# Mutating a minibinder against a phage head-tail adapter protein

The target is a phage head-tail adapter protein from Bacillales, or possibly one domain of it.

Target sequence: MNEILFFPVVTTTKDELNQVEISEDFTRQVFCEKESISQDEFFKAGQNGFKPKCVLIVHLLDYQEEQKAKYREKEYSIYRTYERDDEKIELYCEVKSGG

Starting binder: QSLLELIKEFFNLAKSVYKKASSNDKNYYQVKMNNIKRWYKIVVKYEEEFKASGGSDSKLKRRLKRLYRLFQRYFRILQRKYKALQQ

Predicted complex (target, then binder):
Amino acid sequence: MNEILFFPVVTTTKDELNQVEISEDFTRQVFCEKESISQDEFFKAGQNGFKPKCVLIVHLLDYQEEQKAKYREKEYSIYRTYERDDEKIELYCEVKSGG
Amino acid sequence: QSLLELIKEFFNLAKSVYKKASSNDKNYYQVKMNNIKRWYKIVVKYEEEFKASGGSDSKLKRRLKRLYRLFQRYFRILQRKYKALQQ
Repeated sequence: MNEILFFPVVTTTKDELNQVEISEDFTRQVFCEKESISQDEFFKAGQNGFKPKCVLIVHLLDYQEEQKAKYREKEYSIYRTYERDDEKIELYCEVKSGG
Repeated sequence: QSLLELIKEFFNLAKSVYKKASSNDKNYYQVKMNNIKRWYKIVVKYEEEFKASGGSDSKLKRRLKRLYRLFQRYFRILQRKYKALQQ
């Protein structure tokens, strides 16, 4: 694994009126590998309304059930995962329109 | 050698590689060191959970064994890199 993926870090603060403010910054760097979506996955995900773009593979220890990741300056939504038996996890990624 | 001791040695090796790395590679090894520190903390938690189960959590036991083999492999790969940098 030679590429970098950024996971969001969520920070909760309170404003001057004691209201909760939530910020999300893509600052947690992990190593990843990118793979293409298989033809079978492209078809199945499309039937479920997803627009798959790639599979990002990270070490299982680096994944904390995040719903988003940033890779090469593009933000992806993670619509499903698959835990491999080699302590890696596949993150199936789409780019949502309007987002 | 325990899993946690192995991860500590892997971190120390990554630090040694970082010190010898070219300016182009220093950021890569800094990220690697940061990741190993986070992995160590997670594995400490896994071992605490396994101990709390009385050693009966078979899924966690298998995961810890797989992690041990994984970190042995990573250590050997990084060790070869370190040796190459000393030439």

All structures and binding effects described here are computed predictions, not measurements.

## Step 1: I42V+F75V

Does I42V+F75V strengthen the binder's predicted hold on the target?

Result: Yes, predicted binding strengthens, and this variant becomes the incumbent, the design on which further mutations are made. On binder helix 2, Val42 rests against target Leu61 as isoleucine did. Position 75, on helix 3, has no lasting target contact before or after.

Elsewhere, binder Val43 now reaches target Leu61 and binder Arg63 meets target Leu60, while binder Lys32 slips away from target Phe31 and binder Arg66 loses its salt bridge to target Glu87. The smaller Val42 may let the helices settle around the target's leucines, but neither mutation can be credited alone.

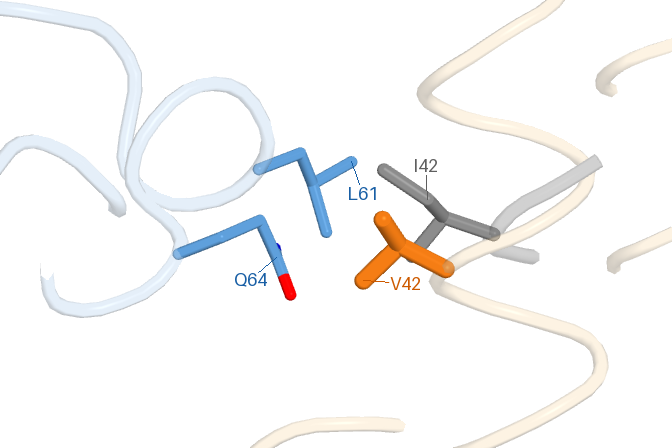
I42V beside target Leu61 and Gln64, with the old side chain gray, the new one orange and target residues blue. Here and below, any dashes link polar atoms that lie close in one sampled model; the text counts only contacts that most of the models share.

## Step 2: R63M+L70V

Is R63M+L70V predicted to make a better or a worse binder?

Result: A far worse one, so the incumbent stays. On binder helix 3, Arg63 lies against target Leu60 and forms a salt bridge with target Glu83, while binder Leu70 touches target Glu87. The variant has no reliable placement on the target. Methionine cannot supply the charge and valine has less reach than leucine, so either could contribute.

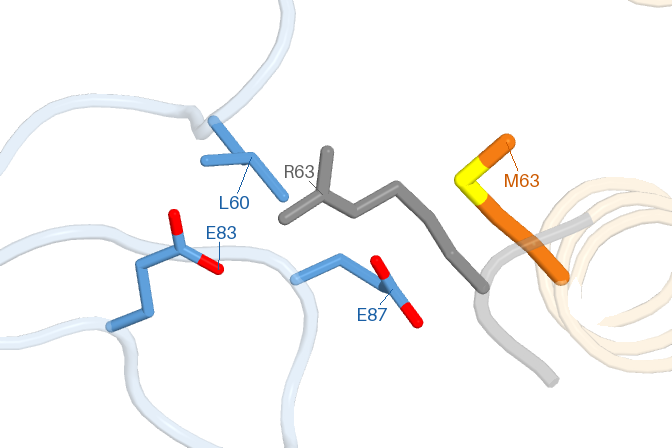
R63M with target Leu60, Glu83 and Glu87.

## Step 3: K20V

How does K20V compare with the incumbent?

Result: It probably matches it in predicted binding, and is not kept. Position 20 is on binder helix 1, where neither lysine nor valine steadily engages the target, so the change in charge and shape seems to matter little.

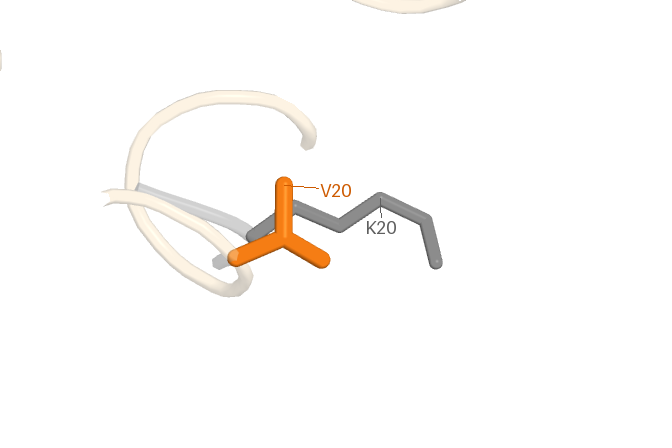
K20V, with no target residue near enough to draw.

## Step 4: R63N

Should we expect R63N to boost binding?

Result: No, expect a steep decline. Asparagine is neutral and probably too short to replace binder Arg63 against target Leu60 and Glu83, and no convincing complex emerges. This single mutation isolates the importance of the arginine, which stays, though it does not separate charge from reach.

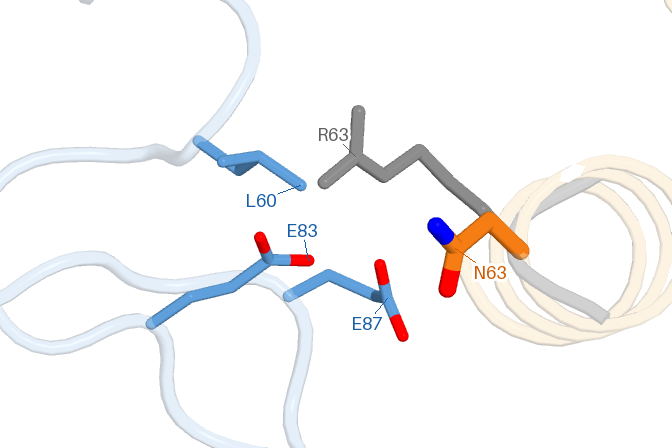
R63N laid onto the earlier design's pose, with target Leu60, Glu83 and Glu87.

## Step 5: K32I

Is the effect of K32I on predicted affinity enhancing, neutral or detrimental?

Result: Strongly detrimental, and the mutation is dropped. Lys32, on binder helix 2, only grazes target Phe31. A hydrophobic residue might seem a natural partner for that ring, yet the isoleucine variant cannot be placed with confidence. Isoleucine branches at its beta carbon, next to the backbone, which may suit the helix or the available space poorly.

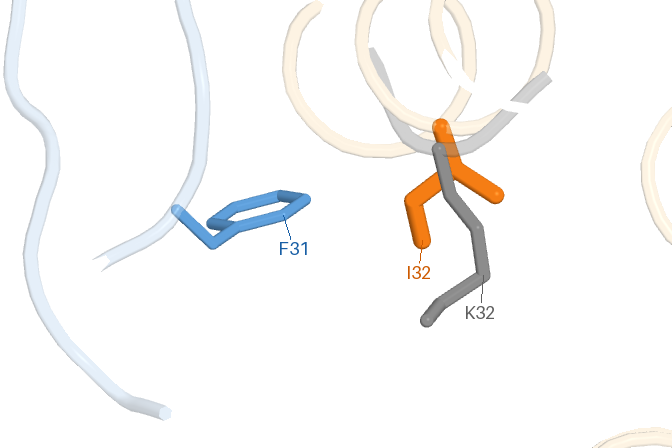
K32I beside target Phe31.

## Step 6: K32T

Does the K32T variant outperform the incumbent in modelled binding?

Result: No, it underperforms and is set aside. Binder Thr32 brushes target Phe31 as lightly as lysine does, so the contacts do not explain the loss. Threonine shares isoleucine's beta branch and favors helices less than lysine, which is a possible cause.

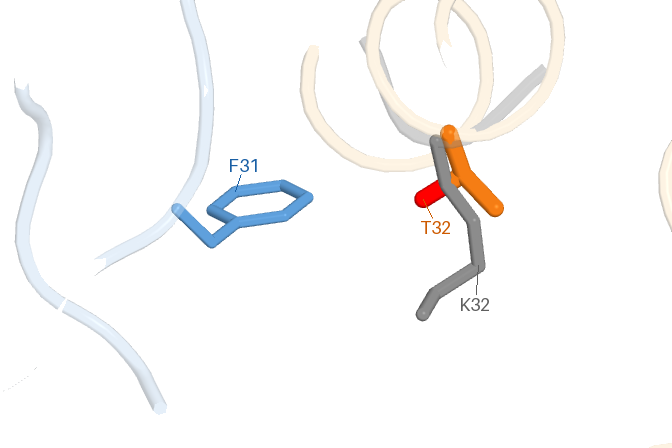
K32T beside target Phe31.

## Step 7: K32V

Does K32V tighten the binder's predicted grip?

Result: No, predicted binding gets much weaker, and binder Lys32 stays. Its faint contact with target Phe31 gives way to a complex with no dependable arrangement. Isoleucine, threonine and valine all lose despite differing in polarity, which points to their shared branching as a likely problem.

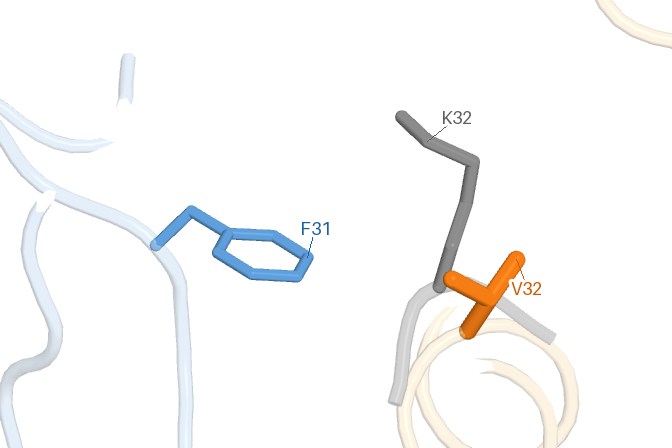
K32V beside target Phe31.

## Step 8: F50L+Q79K

Would F50L+Q79K give a better or a worse binder?

Result: Neither; predicted binding stays comparable, and the pair is not carried forward. Binder positions 50, on helix 2, and 79, on helix 3, make no sustained target contact in either design. The lost ring and the added charge apparently have no partner to affect.

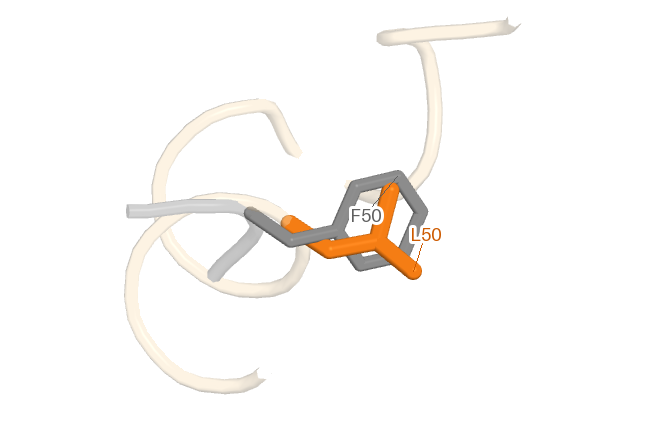
F50L, with no target residue close enough to show.

## Step 9: K32L

How does K32L fare against the incumbent?

Result: It is predicted to outperform it by a wide margin, and becomes the new incumbent. Where lysine only skimmed target Phe31, binder Leu32 packs against it. Leucine is hydrophobic, sits comfortably in helices and branches one carbon farther out than isoleucine. The opposite outcomes of these isomers suggest that shape decides whether a nonpolar side chain helps here.

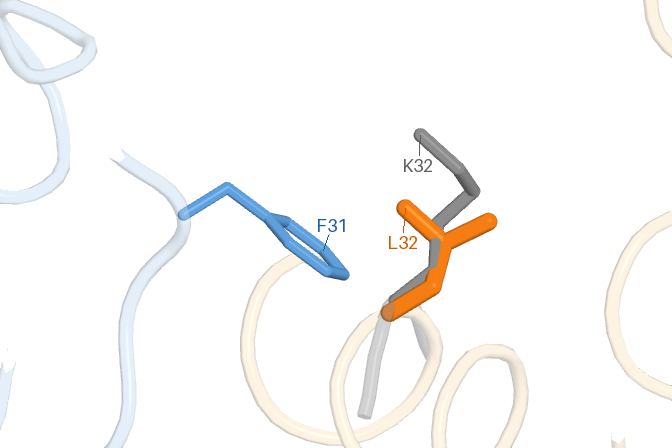
K32L beside target Phe31.

## Step 10: W39Q

Is a boost in binding to be expected from W39Q?

Result: No, expect a decline; the incumbent stands. Trp39, on binder helix 2, spreads over target His59, Leu61 and Asp62 and hydrogen-bonds to that aspartate. With glutamine the binder sits differently, and its Gln39 instead touches and hydrogen-bonds to target Gln64. In this design, the broad indole ring seems to help fix the binder's position.

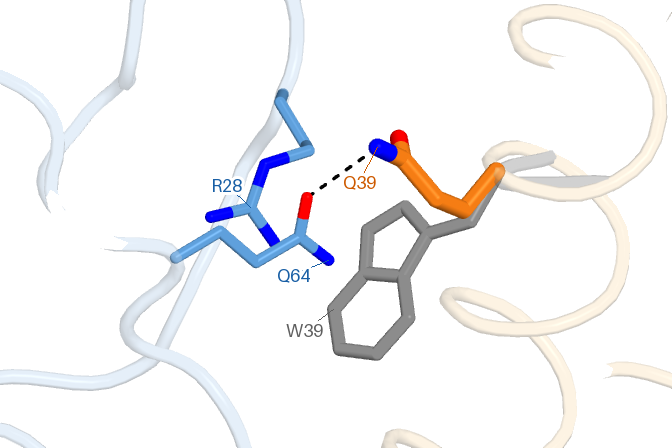
W39Q with target Arg28 and Gln64, the old binder laid onto the new pose.

## Step 11: W39F+L67Q

Should W39F+L67Q be classed as enhancing, neutral or detrimental for computed affinity?

Result: Severely detrimental, so both mutations are discarded. Phenylalanine cannot make the hydrogen bond from binder Trp39 to target Asp62. Glutamine puts a polar group on helix 3 where binder Leu67 nestles against target Leu61 and Glu87. No trustworthy bound structure results, and the blame cannot be divided.

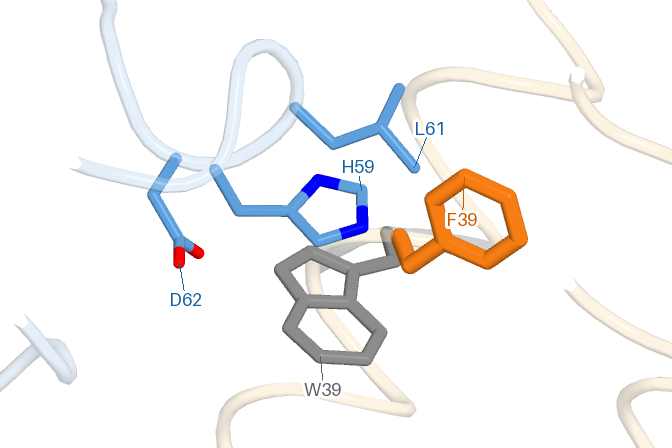
W39F laid onto the earlier design's pose, with target His59, Leu61 and Asp62.

## Step 12: Y46T+F71L

Is the Y46T+F71L variant predicted to bind better than the incumbent?

Result: No, they perform alike, and the incumbent remains. Binder Tyr46 and Phe71 meet target Leu61 from helices 2 and 3, and their smaller replacements lose that contact. Binder Val43 also leaves target Leu61, and binder Leu70 leaves target Glu87. The contacts do not explain why this costs so little, though the remaining packing may suffice.

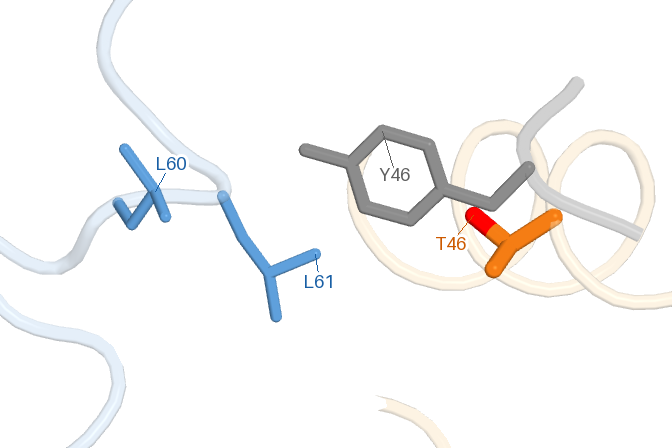
Y46T with target Leu60 and Leu61.

## Step 13: R38E

Does R38E strengthen the modelled hold on the target?

Result: No, predicted binding stays roughly where it was, and the mutation is not adopted. Arg38, on binder helix 2, lies against the like-charged target Arg28 and hydrogen-bonds to the backbone of target Gln29. Glutamate removes the repulsion but bonds to target Gln64 rather than pairing with the arginine, while binder Asn35 takes over the backbone bond. Gains and losses plausibly cancel.

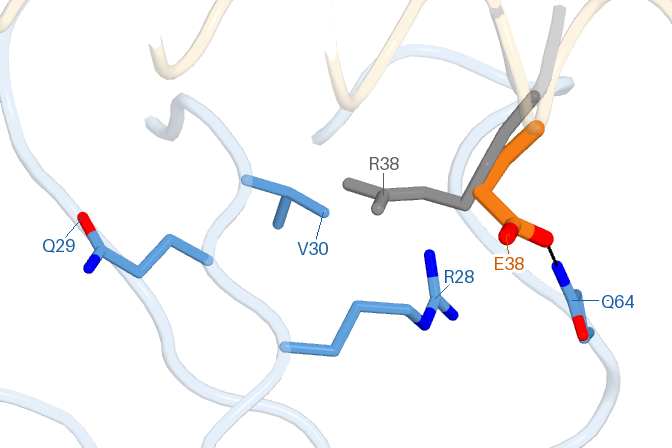
R38E with target Arg28, Gln29, Val30 and Gln64.

## Step 14: N35Q+W39I+R63Y+L70N

Does N35Q+W39I+R63Y+L70N turn this into a better or a worse binder?

Result: A much worse one by prediction, and the set is dropped. Asn35, on binder helix 2, only brushes target Gln29, Val30, Phe31 and Asp62. The other mutations remove the groups that bond to target Asp62 and Glu83 and replace a leucine lying against target Glu87. The variant finds no clear binding position. Losing binder Arg63 could be enough, given step 4, but nothing is isolated here.

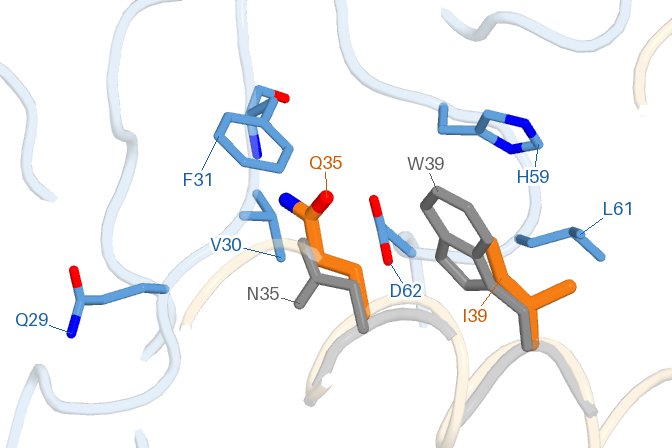
W39I and N35Q laid onto the earlier design's pose, with target Gln29, Val30, Phe31, His59, Leu61 and Asp62.

## Step 15: L67Y

How does L67Y measure up to the incumbent?

Result: It is predicted to underperform badly, so binder Leu67 stays. The leucine fits against target Leu61 and Glu87, whereas tyrosine leaves the binder's placement uncertain. A bulky ring with a polar tip may not fit there. A need for a compact hydrophobic side chain would also agree with the L67Q-containing variant of step 11.

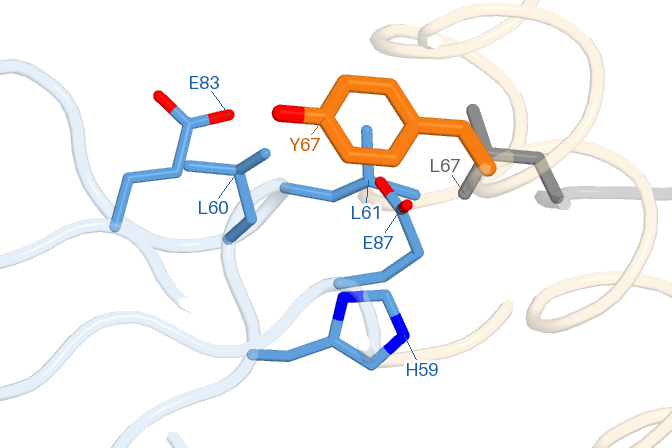
L67Y laid onto the earlier design's pose, with target His59, Leu60, Leu61, Glu83 and Glu87.

## Step 16: Q79E

Should we expect Q79E to improve binding?

Result: No, expect essentially no change, and the incumbent is retained. Neither side chain at binder position 79 keeps in touch with the target. Since lysine is also tolerated in step 8, this site appears indifferent to charge.

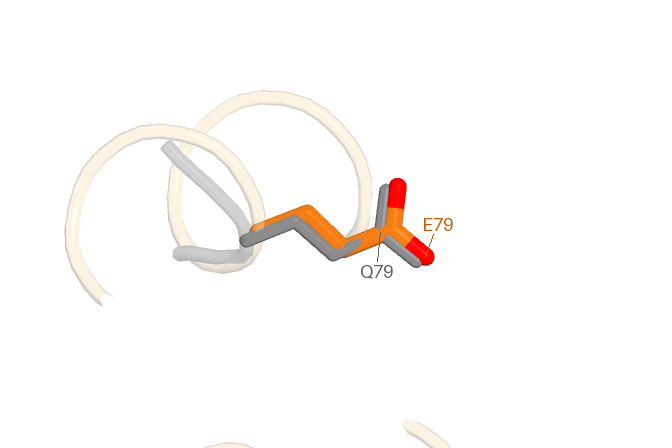
Q79E, with no target residue within drawing range.

## Step 17: D25E+W39Q+L70I+Y74E

Is D25E+W39Q+L70I+Y74E enhancing, neutral or detrimental for predicted affinity?

Result: Enhancing, and all four mutations pass into the new incumbent. Binder Gln39 now lies against target Leu61 and Asp62, and its amide preserves the hydrogen bond that tryptophan made to the aspartate. Binder Ile70 keeps leucine's contact with target Glu87, and position 25 on helix 2 remains without a steady partner.

Binder Glu74 gives up tyrosine's packing and hydrogen bond with target His59, which position 39 also leaves. Meanwhile, binder Val31 gains contact with target Ile4, and binder Arg63 with target Glu87. W39Q alone loses in step 10, so the accompanying mutations seem to change how glutamine is accommodated, though which one matters is unresolved.

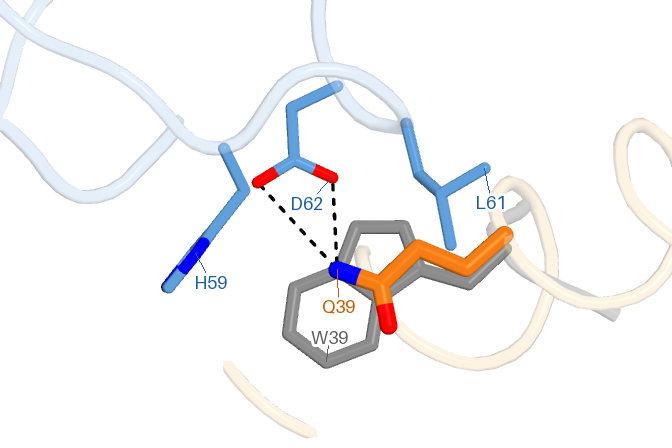
W39Q with target His59, Leu61 and Asp62.

## Step 18: Y28W+L32D

Does the Y28W+L32D variant surpass the incumbent in predicted binding?

Result: No, it falls far short and is not kept. Tyr28 and Leu32 on binder helix 2 both press against target Phe31, and replacing them leaves no credible complex. Aspartate brings a charge to a nonpolar contact, and the larger tryptophan may crowd it. Either could be responsible.

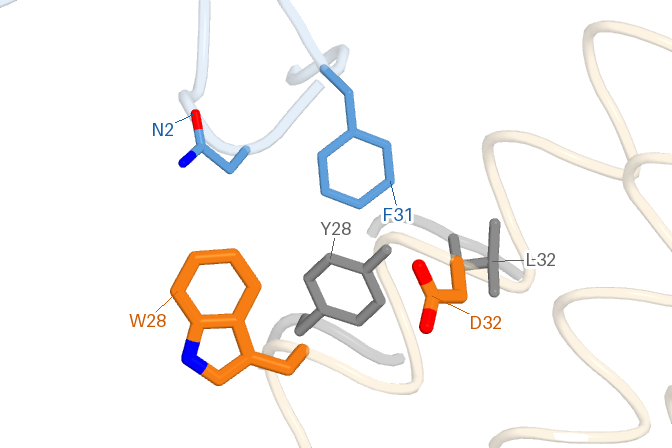
Y28W and L32D laid onto the earlier design's pose, with target Asn2 and Phe31.

## Step 19: Y28L+L32E

Does Y28L+L32E strengthen the binder's predicted attachment?

Result: No, predicted binding weakens sharply, and the incumbent stays. The same binder residues against target Phe31 are replaced, and again the binder cannot be positioned reliably. Glutamate suits helices better than aspartate, so negative charge beside the ring is a plausible common cause, although both variants also lose binder Tyr28.

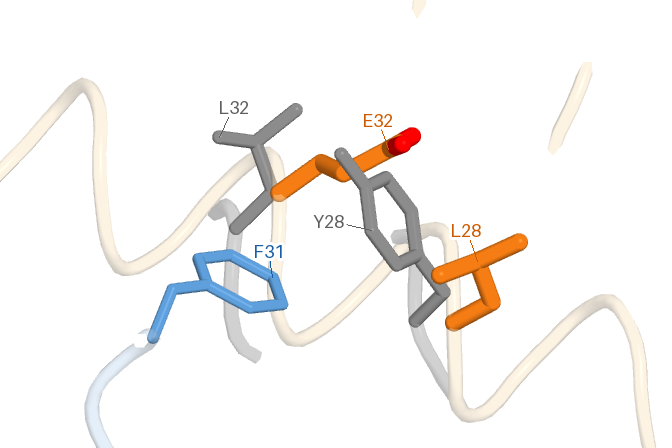
Y28L and L32E laid onto the earlier design's pose, with target Phe31.

## The design with D25E+K32L+W39Q+I42V+L70I+Y74E+F75V

The best design overall combines steps 1, 9 and 17. It is predicted to bind far better than the starting binder, and its interface is modelled with confidence.

Final binder: QSLLELIKEFFNLAKSVYKKASSNEKNYYQVLMNNIKRQYKVVVKYEEEFKASGGSDSKLKRRLKRLYRIFQREVRILQRKYKALQQ

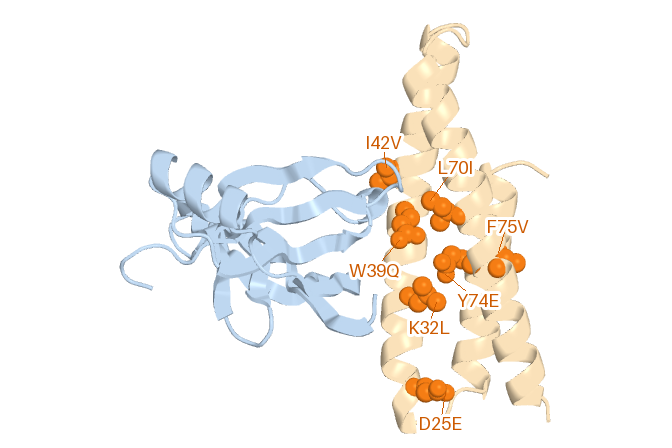
The final complex, with the target pale blue, the binder pale orange and side chains that differ from the start as orange spheres.

## What this target wants from a binder

The predictions favor nonpolar cover for target Phe31, supplied by binder Tyr28, Val31 and Leu32. Leucine at 32 is the clearest single gain. Beta-branched residues there are disfavored, as are acidic ones, at least when position 28 changes too.

Around target Leu61, they favor moderately sized hydrophobic side chains, as in binder Val42, Val43 and Leu67. Tyrosine at 67 is one to avoid, while the rings of binder Tyr46 and Phe71 appear dispensable. Binder position 39 does best when it packs here and donates a hydrogen bond to target Asp62, with tryptophan or, alongside the other step 17 mutations, glutamine.

For target Glu83 and Glu87, the predictions favor long, positive side chains. In the final model, binder Arg63 pairs with both, binder Arg66 pairs with target Glu87 and bonds to the backbone of target Asp85, and binder Ile70 adds packing. Every variant lacking binder Arg63 is predicted to bind far worse, so that arginine is worth preserving. The substitutions tried at binder positions 20, 38, 50 and 79 make little predicted difference.